A tyrosine sits next to a tryptophan on a helix near the end of a small Micromonospora protein, with charged side chains close by on either side. That DUF2795 domain-containing protein, possibly just one domain of it, was the target for an antibody Fv. The structures and binding outcomes described here were all computed, not measured.

Target sequence: MATLVRQATPTSAHPPPTRAEKTLMTVTRTELAVHVEAAFTTGPATRDRILAHAAGSHARPEIIAVLQALPDKPYPTIRNLWYELGHVPIGS

Starting antibody: VH: EVKLEESGGGLVQPGGSMKLSCATSGFNFNDYAMDWVRQSPEKGLEWVAEIEPKKISEATYYAESVKGRFTISRDDSKRRVYLQMNTLRAEDTGIYYCTGFDMNEFMIAYWGQGTLVTVSA VL: DVVMTQTPLSLPVSLGNQASISCRSSQSVQTSGGDYMLHWYLQKPGQSPKLLIYKASNRYSGVPDRFSGSGSGTDFTLKISRVEAEDLGVYFCSQSYQYPITFGSGTKLEIK

Predicted starting complex, target first:
């Protein structure tokens, strides 16, 4: 109980995520591309087709959540996907 | 200081082949898509080809006028980009610029000085 | 293909005066996030093009504040508030919204 004061860190009432937890939660375009690039090999892809490819390649839930938030429209190329995901870091 | 330096241009007869090279420095090459853009008096600035960063997809895209004849490639370890041009035509004549496409702001950010390609009998 | 139409093709101007260049796209170049994928380049005599303005209104690093970009829909404008000799050359608009990337035919800014 007295140790709960240590939880009043500058970032939150909770301890900040560990480096491993932060890495697990961080989605990058490098990781996204691994799961979705095949959806574009035959041309434009819909959100549902992109999701189907990600699910079929066993994408972790954080990847699926990012893709589920995409506007429901056709994506002519993977670059059009990146326009919607400009807030997602490129990755290493 | 960002540098893009093209080489390999020159005079070539129709039906011939030529390979352009571009040496780059001063920016994070591995995060950039790389594009070739050409310039001629008849058509102005004309995008030719793009290759995405290897760490994303290395996908390639071509202008319809060059598809099947031109091949863009990159060597990320050397920070170089190439354009193999086959079955050259008179309308391929122009100044060829190596360019860096910013994958965060989605625009051509950097241009080389260009290399002249002349396709003439 | 997205056709980029620039007017005027030639713009004689006196030093110190304002210049205004128009660019129209044949279709929308706006992302769902609201960004206009419309950019301006300057090619000075004997040089390659260099980026001036990106996403319609953002000045690239090192570009003087006398350059400003604006527009919405399919109509975009580049303004130079007080033309200097270093501003002379050919201005191109370009869209990167979809393949192929396309350019306007250019506007040559020259001394009157």
């Amino acid at each position: 109980m007295a140790t709960l004061v240590r939880q009043a860190t500058p970032t939150s009432a909770h301890p900040p995520p560990t480096r491993a937890e932060k890495t697990l939660m961080t989605v990058t375009r490098t990781e996204l591309a691994v799961h979705v690039e095949a959806a574009f090999t035959t041309g434009p892809a819909t959100r549902d087709r992109i999701l189907a490819h990600a699910a079929g390649s066993h994408a972790r839930p954080e990847i699926i959540a990012v893709l589920q938030a995409l506007p429901d429209k056709p994506y002519p190329t993977i670059r059009n996907l990146w326009y919607e995901l400009g807030h997602v870091p490129i990755g290493s | 200081e960002v540098k893009l330096e093209e080489s390999g241009g020159g005079l070539v007869q129709p039906g011939g082949s030529m390979k352009l090279s571009c040496a780059t420095s001063g920016f994070n090459f591995n995060d950039y898509a790389m594009d070739w853009v050409r310039q001629s008096p008849e058509k102005g600035l004309e995008w030719v080809a793009e290759i995405e960063p290897k760490k994303i997809s290395e996908a390639t895209y071509y202008a319809e006028s060059v598809k099947g004849r031109f091949t863009i490639s990159r060597d990320d370890s050397k920070r170089r980009v190439y354009l193999q041009m086959n079955t050259l035509r008179a309308e391929d004549t122009g100044i060829y610029y190596c360019t860096g496409f910013d994958m965060n702001e989605f625009m051509i950010a950097y241009w080389g000085q260009g290399t002249l390609v002349t396709v003439s009998a | 293909d997205v056709v980029m139409t620039q007017t005027p093709l030639s713009l004689p101007v006196s030093l110190g005066n304002q210049a205004s260049i128009s660019c129209r796209s044949s279709q929308s170049v706006q992302t769902s996030g609201g960004d206009y994928m419309l950019h301006w380049y300057l090619q000075k005599p004997g040089q390659s093009p260099k980026l001036l303005i990106y996403k319609a209104s953002n000045r690239y690093s090192g570009v003087p504040d006398r350059f400003s970009g604006s527009g919405s829909g399919t109509d975009f404008t580049l303004k130079i508030s007080r033309v200097e000799a270093e501003d002379l050359g050919v201005y191109f608009c370009s869209q990167s919204y979809q393949y192929p990337i396309t350019f306007g035919s250019g506007t040559k800014l020259e001394i009157k």

Numbering runs sequentially along each chain. Antibody residues are marked heavy-chain or light-chain, and unmarked ones belong to the target. At the start, the target's Tyr83 lay among CDR-H3, CDR-L1 and CDR-L3, while its Arg79 formed a salt bridge with heavy-chain Glu50. Each step modified the best design so far, called the baseline.

The first step combined heavy-chain Asn104Ile and Phe106Val with light-chain Tyr99Glu, and predicted binding was much weaker. In CDR-H3, the phenylalanine had packed against Arg79, Trp82 and Tyr83, but valine reached only Tyr83. The isoleucine lay against Pro89 and Ile90 and could not replace asparagine's hydrogen bond to Arg29. The glutamate in CDR-L3 hardly met the target.

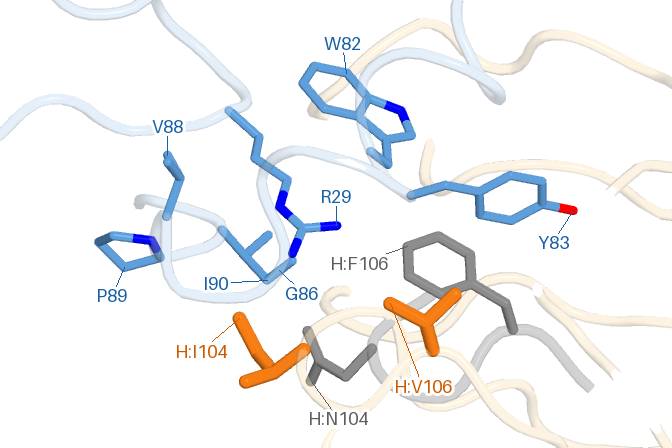
Heavy-chain Phe106Val and Asn104Ile near Arg29, Trp82, Tyr83 and Ile90, with old side chains gray, new ones orange and target residues blue. Here and below, any dashes link polar atoms that lie close in one sampled model; the text goes by what most predictions agree on, which may be fewer bonds.

Heavy-chain Phe101Trp and Phe106Asn, made with light-chain Tyr97Phe, gave a far poorer predicted binder. The tryptophan still packed on Arg79, but the small, polar asparagine kept only Tyr83. The light-chain phenylalanine merely grazed the target, and light-chain Thr31 and Met37 lost Tyr83, as in the first step. A large ring at heavy-chain 106 may help organize this patch.

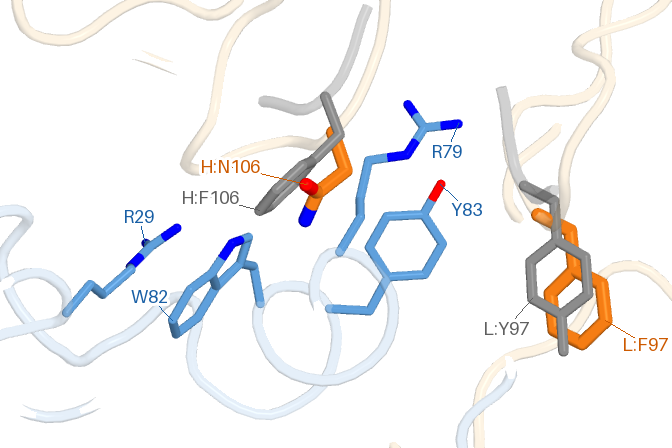
Heavy-chain Phe106Asn and light-chain Tyr97Phe, with Arg79, Trp82 and Tyr83.

Next came heavy-chain Ser57Arg, Met103Phe and Phe106Tyr with light-chain Tyr97Met, a design predicted to bind more weakly. The tyrosine preserved the old ring's packing and hydrogen-bonded to Arg29, the arginine paired with Glu37, and the new phenylalanine reached Trp82. These gains may have been outweighed by losses: heavy-chain Tyr61 left Thr77, heavy-chain Phe101 left Arg79, and light-chain 97 gave up its backbone hydrogen bond to Tyr83.

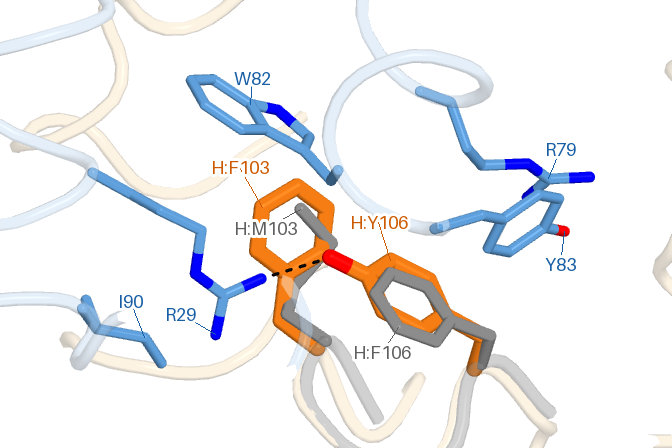
Heavy-chain Phe106Tyr and Met103Phe, with Arg29, Arg79, Trp82 and Tyr83.

Heavy-chain Glu52Gln and Lys55Arg plus light-chain Tyr97Lys and Tyr99Arg were predicted to be very harmful. The model could not place this antibody reliably, so its contacts are unknown. The original CDR-H2 lysine had engaged Thr30, Gly91 and Ser92. Adding positive charge around Arg79 is a plausible, untested explanation.

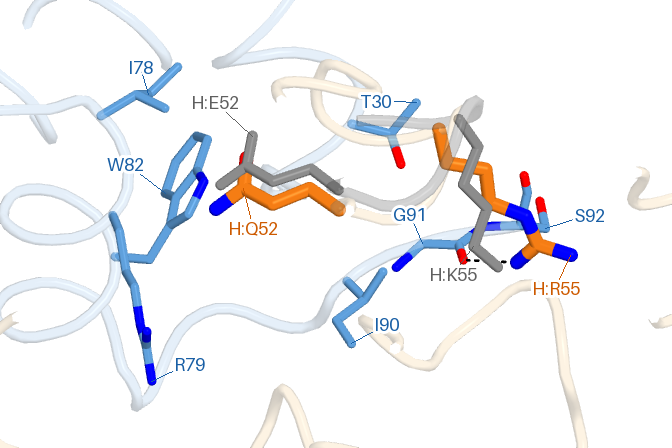
Heavy-chain Lys55Arg and Glu52Gln, with Thr30, Arg79, Gly91 and Ser92.

With heavy-chain Asn104Arg and Phe106His and light-chain Ser32Asp and Tyr99Trp, predicted binding was weaker. The arginine lost the hydrogen bond to Arg29, although the histidine ring held on to Trp82 and Tyr83 and the tryptophan packed on Arg79. In CDR-L1, serine had hydrogen-bonded to Glu84. Aspartate instead formed a salt bridge with Lys73, at the price of putting its negative charge near Glu84's.

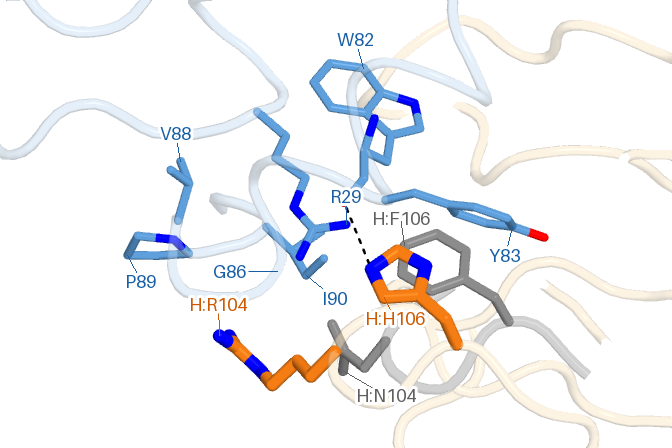
Heavy-chain Phe106His and Asn104Arg, with Arg29, Trp82, Tyr83 and Ile90.

The following step made heavy-chain Ser57Asn and Met103Glu with light-chain Ser96Asp and Tyr99Asp, leaving predicted binding about the same. The new glutamate paired with Arg29, and the aspartate at light-chain 99 with Arg79. Meanwhile heavy-chain Asn104 lost its bond to Arg29 and heavy-chain Phe101 its packing on Arg79. The salt bridges seem to have replaced existing interactions with no net gain.

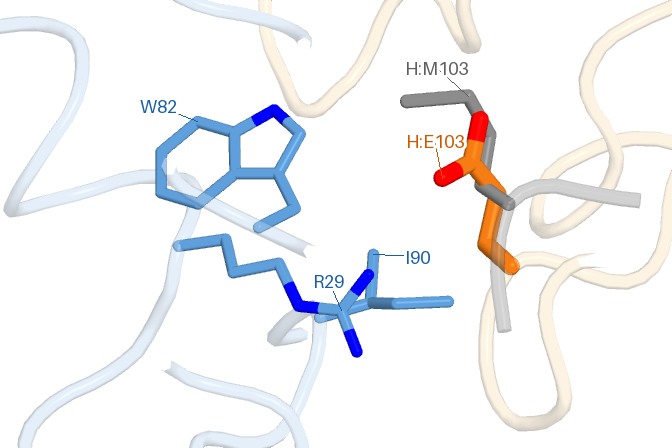
Heavy-chain Met103Glu, with Arg29, Trp82 and Ile90.

Light-chain Gly33Ile, on its own, was predicted to be harmless but no help. This CDR-L1 glycine had made no lasting contact, and isoleucine only brushed Tyr83 and Glu84. The starting antibody remained the baseline.

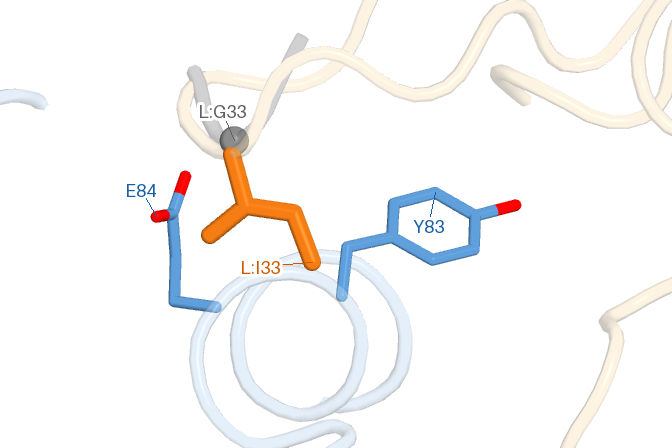
Light-chain Gly33Ile beside Tyr83 and Glu84.

Light-chain Gly33Ile was then combined with Ser32Gly, Tyr97Phe and Gln98Leu in the same chain, and this design was predicted to bind more tightly. The backbone at light-chain 32 and 33 now hydrogen-bonded to Glu84, and the isoleucine packed against it. Glycine's flexibility may have let the loop settle there.

In CDR-L3, the phenylalanine packed on Tyr83 and bonded through its backbone to Asn80. Leucine rested on Pro76, whereas glutamine had only skimmed Arg79. Heavy-chain Glu52 also gained a salt bridge to Arg79. The credit could not be divided, and all four changes entered the baseline.

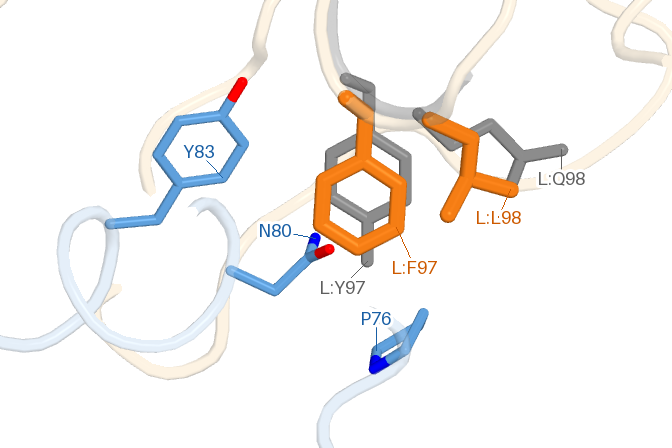
Light-chain Tyr97Phe and Gln98Leu, with Pro76, Asn80 and Tyr83.

Heavy-chain Glu105Ile alone gave a better predicted binder and was carried forward. Neither side chain touched the target consistently, so contacts do not explain the gain. An effect on the shape of CDR-H3 is one possibility.

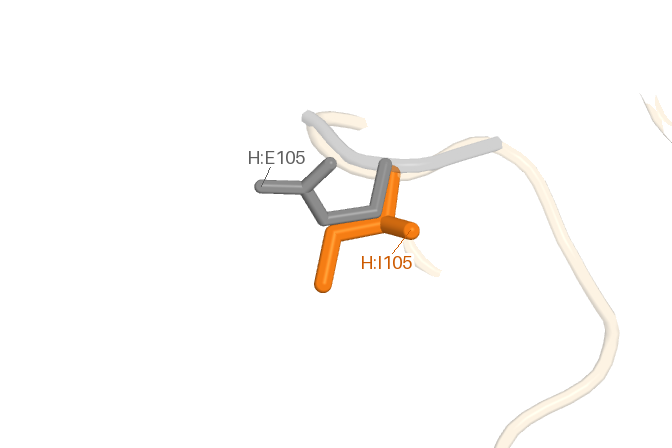
Heavy-chain Glu105Ile, with no target residue near enough to draw.

After light-chain Leu98Met, the antibody was predicted to bind more weakly. Leucine had packed on Pro76, while methionine found no stable partner. As this was the only change, it suggests that a branched, less flexible side chain sits better against the proline ring.

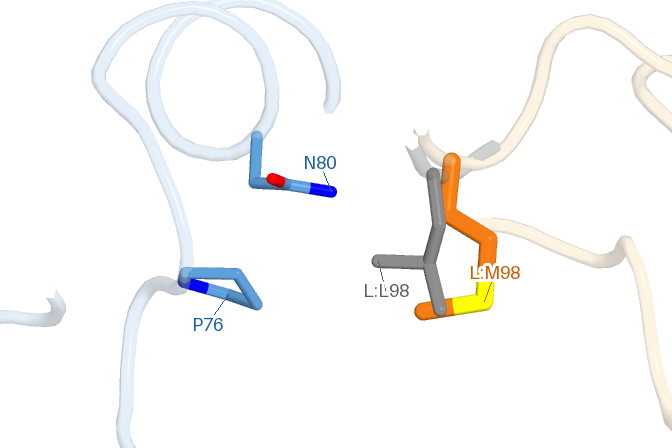
Light-chain Leu98Met near Pro76 and Asn80.

Heavy-chain Met107Ala with light-chain Tyr60Phe and Ser96Val was predicted to be helpful, and all three joined the baseline. The first two positions had no persistent target contact before or after, and valine kept serine's backbone hydrogen bond to Tyr83. Heavy-chain Phe106 exchanged Arg79 for Gly86, and light-chain Tyr99 also let go of Arg79. These shifts offer no clear reason for the gain.

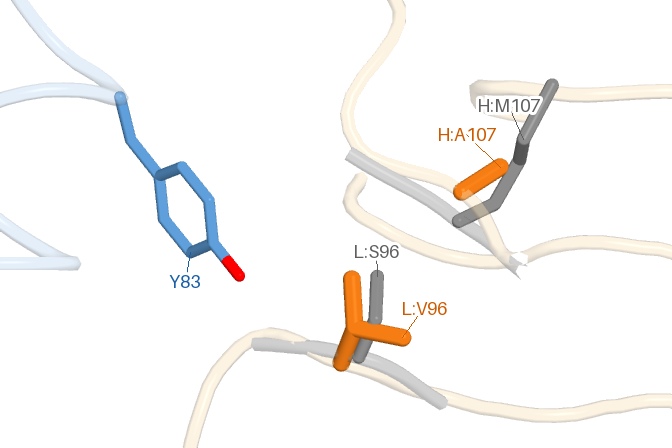
Light-chain Ser96Val and heavy-chain Met107Ala, with Tyr83.

Heavy-chain Asp31Glu with light-chain Ile33Leu and Tyr99Val made little difference to predicted binding, so the baseline stayed. The first two were conservative swaps that preserved contacts with Ile90 and Glu84, respectively. Valine packed on Arg79 where tyrosine had packed on Thr77. Arg79 changed other partners too, gaining heavy-chain Tyr61 while losing heavy-chain Glu52 and Phe101, apparently an even trade.

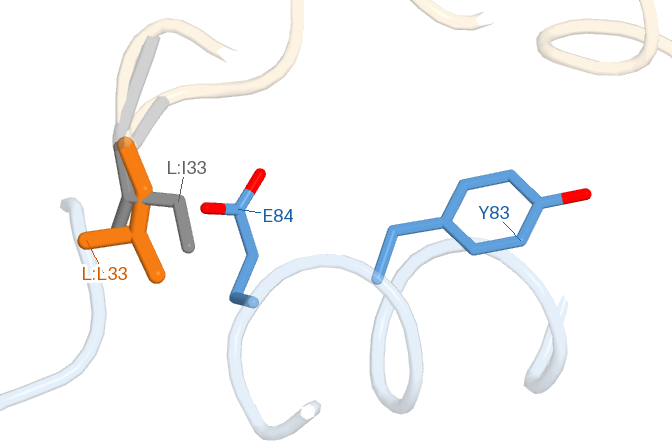
Light-chain Ile33Leu beside Tyr83 and Glu84.

Predicted binding was far weaker with heavy-chain Glu52Asp and Phe101Pro plus light-chain Val96Gly and Phe97Leu. The light-chain replacements kept their contacts with Asn80 and Tyr83. The shorter aspartate, however, made no salt bridge to Arg79, and proline did not pack on it. The previous step had tolerated losing those same contacts, so proline's constraint on CDR-H3 or the smaller CDR-L3 side chains may also have mattered.

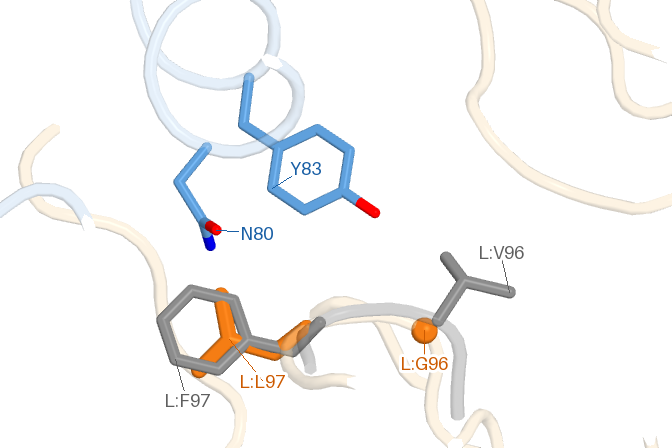
Light-chain Phe97Leu and Val96Gly, with Asn80 and Tyr83.

A design carrying heavy-chain Lys55Thr and Asn104Phe with light-chain Thr31Val and Tyr99Ser was predicted to bind much more weakly. Threonine kept the backbone bond to Thr30 but lacked lysine's reach to Ile90, Gly91 and Ser92. Phenylalanine traded the Arg29 hydrogen bond for packing on Ile90, and serine lost Thr77. Valine still touched Tyr83, yet light-chain Gly32 and Ile33 came away from Glu84.

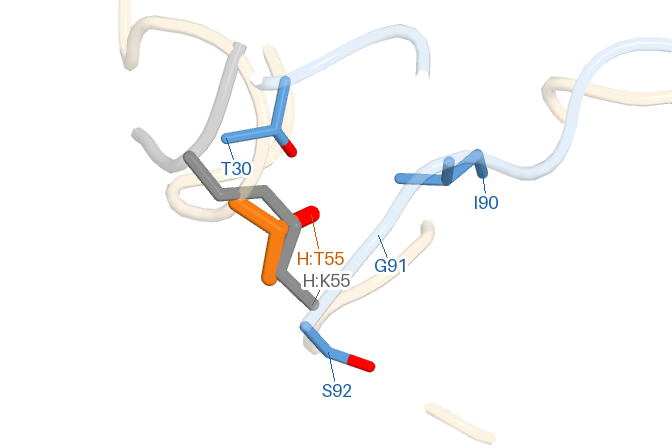
Heavy-chain Lys55Thr, with Thr30, Ile90, Gly91 and Ser92.

Light-chain Thr31Arg by itself produced a much poorer predicted binder. Like threonine, arginine packed on Tyr83, and it added a hydrogen bond to that residue's backbone and a salt bridge with Glu84. But light-chain Gly32 and Ile33 again lost their hold on Glu84. The loop's close fit was probably worth more than the new charge pair.

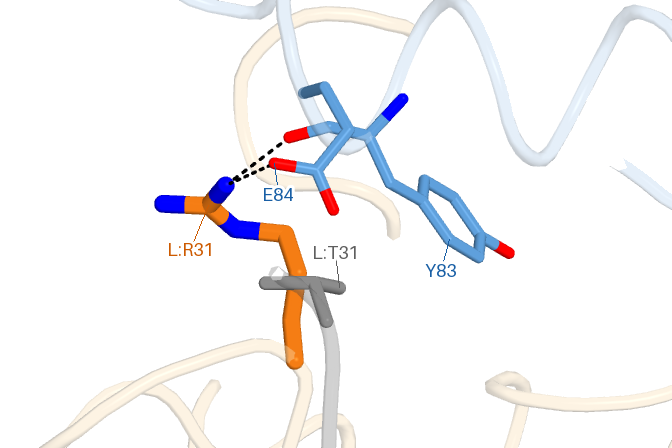
Light-chain Thr31Arg beside Tyr83 and Glu84.

The best design was therefore the baseline reached with heavy-chain Met107Ala and light-chain Tyr60Phe and Ser96Val. It also carried heavy-chain Glu105Ile and light-chain Ser32Gly, Gly33Ile, Tyr97Phe and Gln98Leu. Its interface was modelled with confidence, and it was predicted to bind far more tightly than the starting antibody.

Best design: VH: EVKLEESGGGLVQPGGSMKLSCATSGFNFNDYAMDWVRQSPEKGLEWVAEIEPKKISEATYYAESVKGRFTISRDDSKRRVYLQMNTLRAEDTGIYYCTGFDMNIFAIAYWGQGTLVTVSA VL: DVVMTQTPLSLPVSLGNQASISCRSSQSVQTGIGDYMLHWYLQKPGQSPKLLIYKASNRFSGVPDRFSGSGSGTDFTLKISRVEAEDLGVYFCSQVFLYPITFGSGTKLEIK

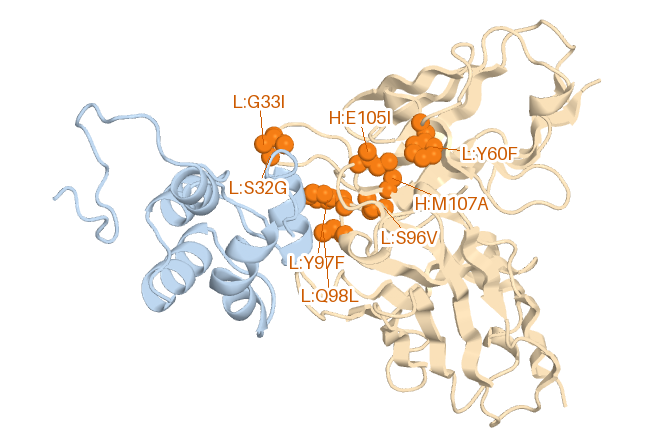
The whole final complex, with the target pale blue, the antibody pale orange and side chains that differ from the start as orange spheres.

For this target, the predictions favor a close fit around Trp82, Tyr83 and Glu84. That meant phenylalanine at heavy-chain 106, hydrophobic side chains at light-chain 37 and 97, and a CDR-L1 backbone free to bond with Glu84, with threonine kept at light-chain 31. Pro76 was better served by leucine than methionine at light-chain 98. Isoleucine was preferred to glutamate at heavy-chain 105, despite making no steady contact.

The favored design met Arg79 with glutamates at heavy-chain 50 and 52 and a ring at heavy-chain 101, though that arginine tolerated some exchange of partners. Heavy-chain Asn104 offered Arg29 a neutral hydrogen bond, and heavy-chain Lys55 reached the target's tail. Every design that replaced heavy-chain Lys55, Asn104 or Phe106 fared worse, although always with other changes present. The predictions argue against shrinking that phenylalanine, crowding positive charge near Arg79, or adding a salt bridge that displaces the backbone bonds to Glu84.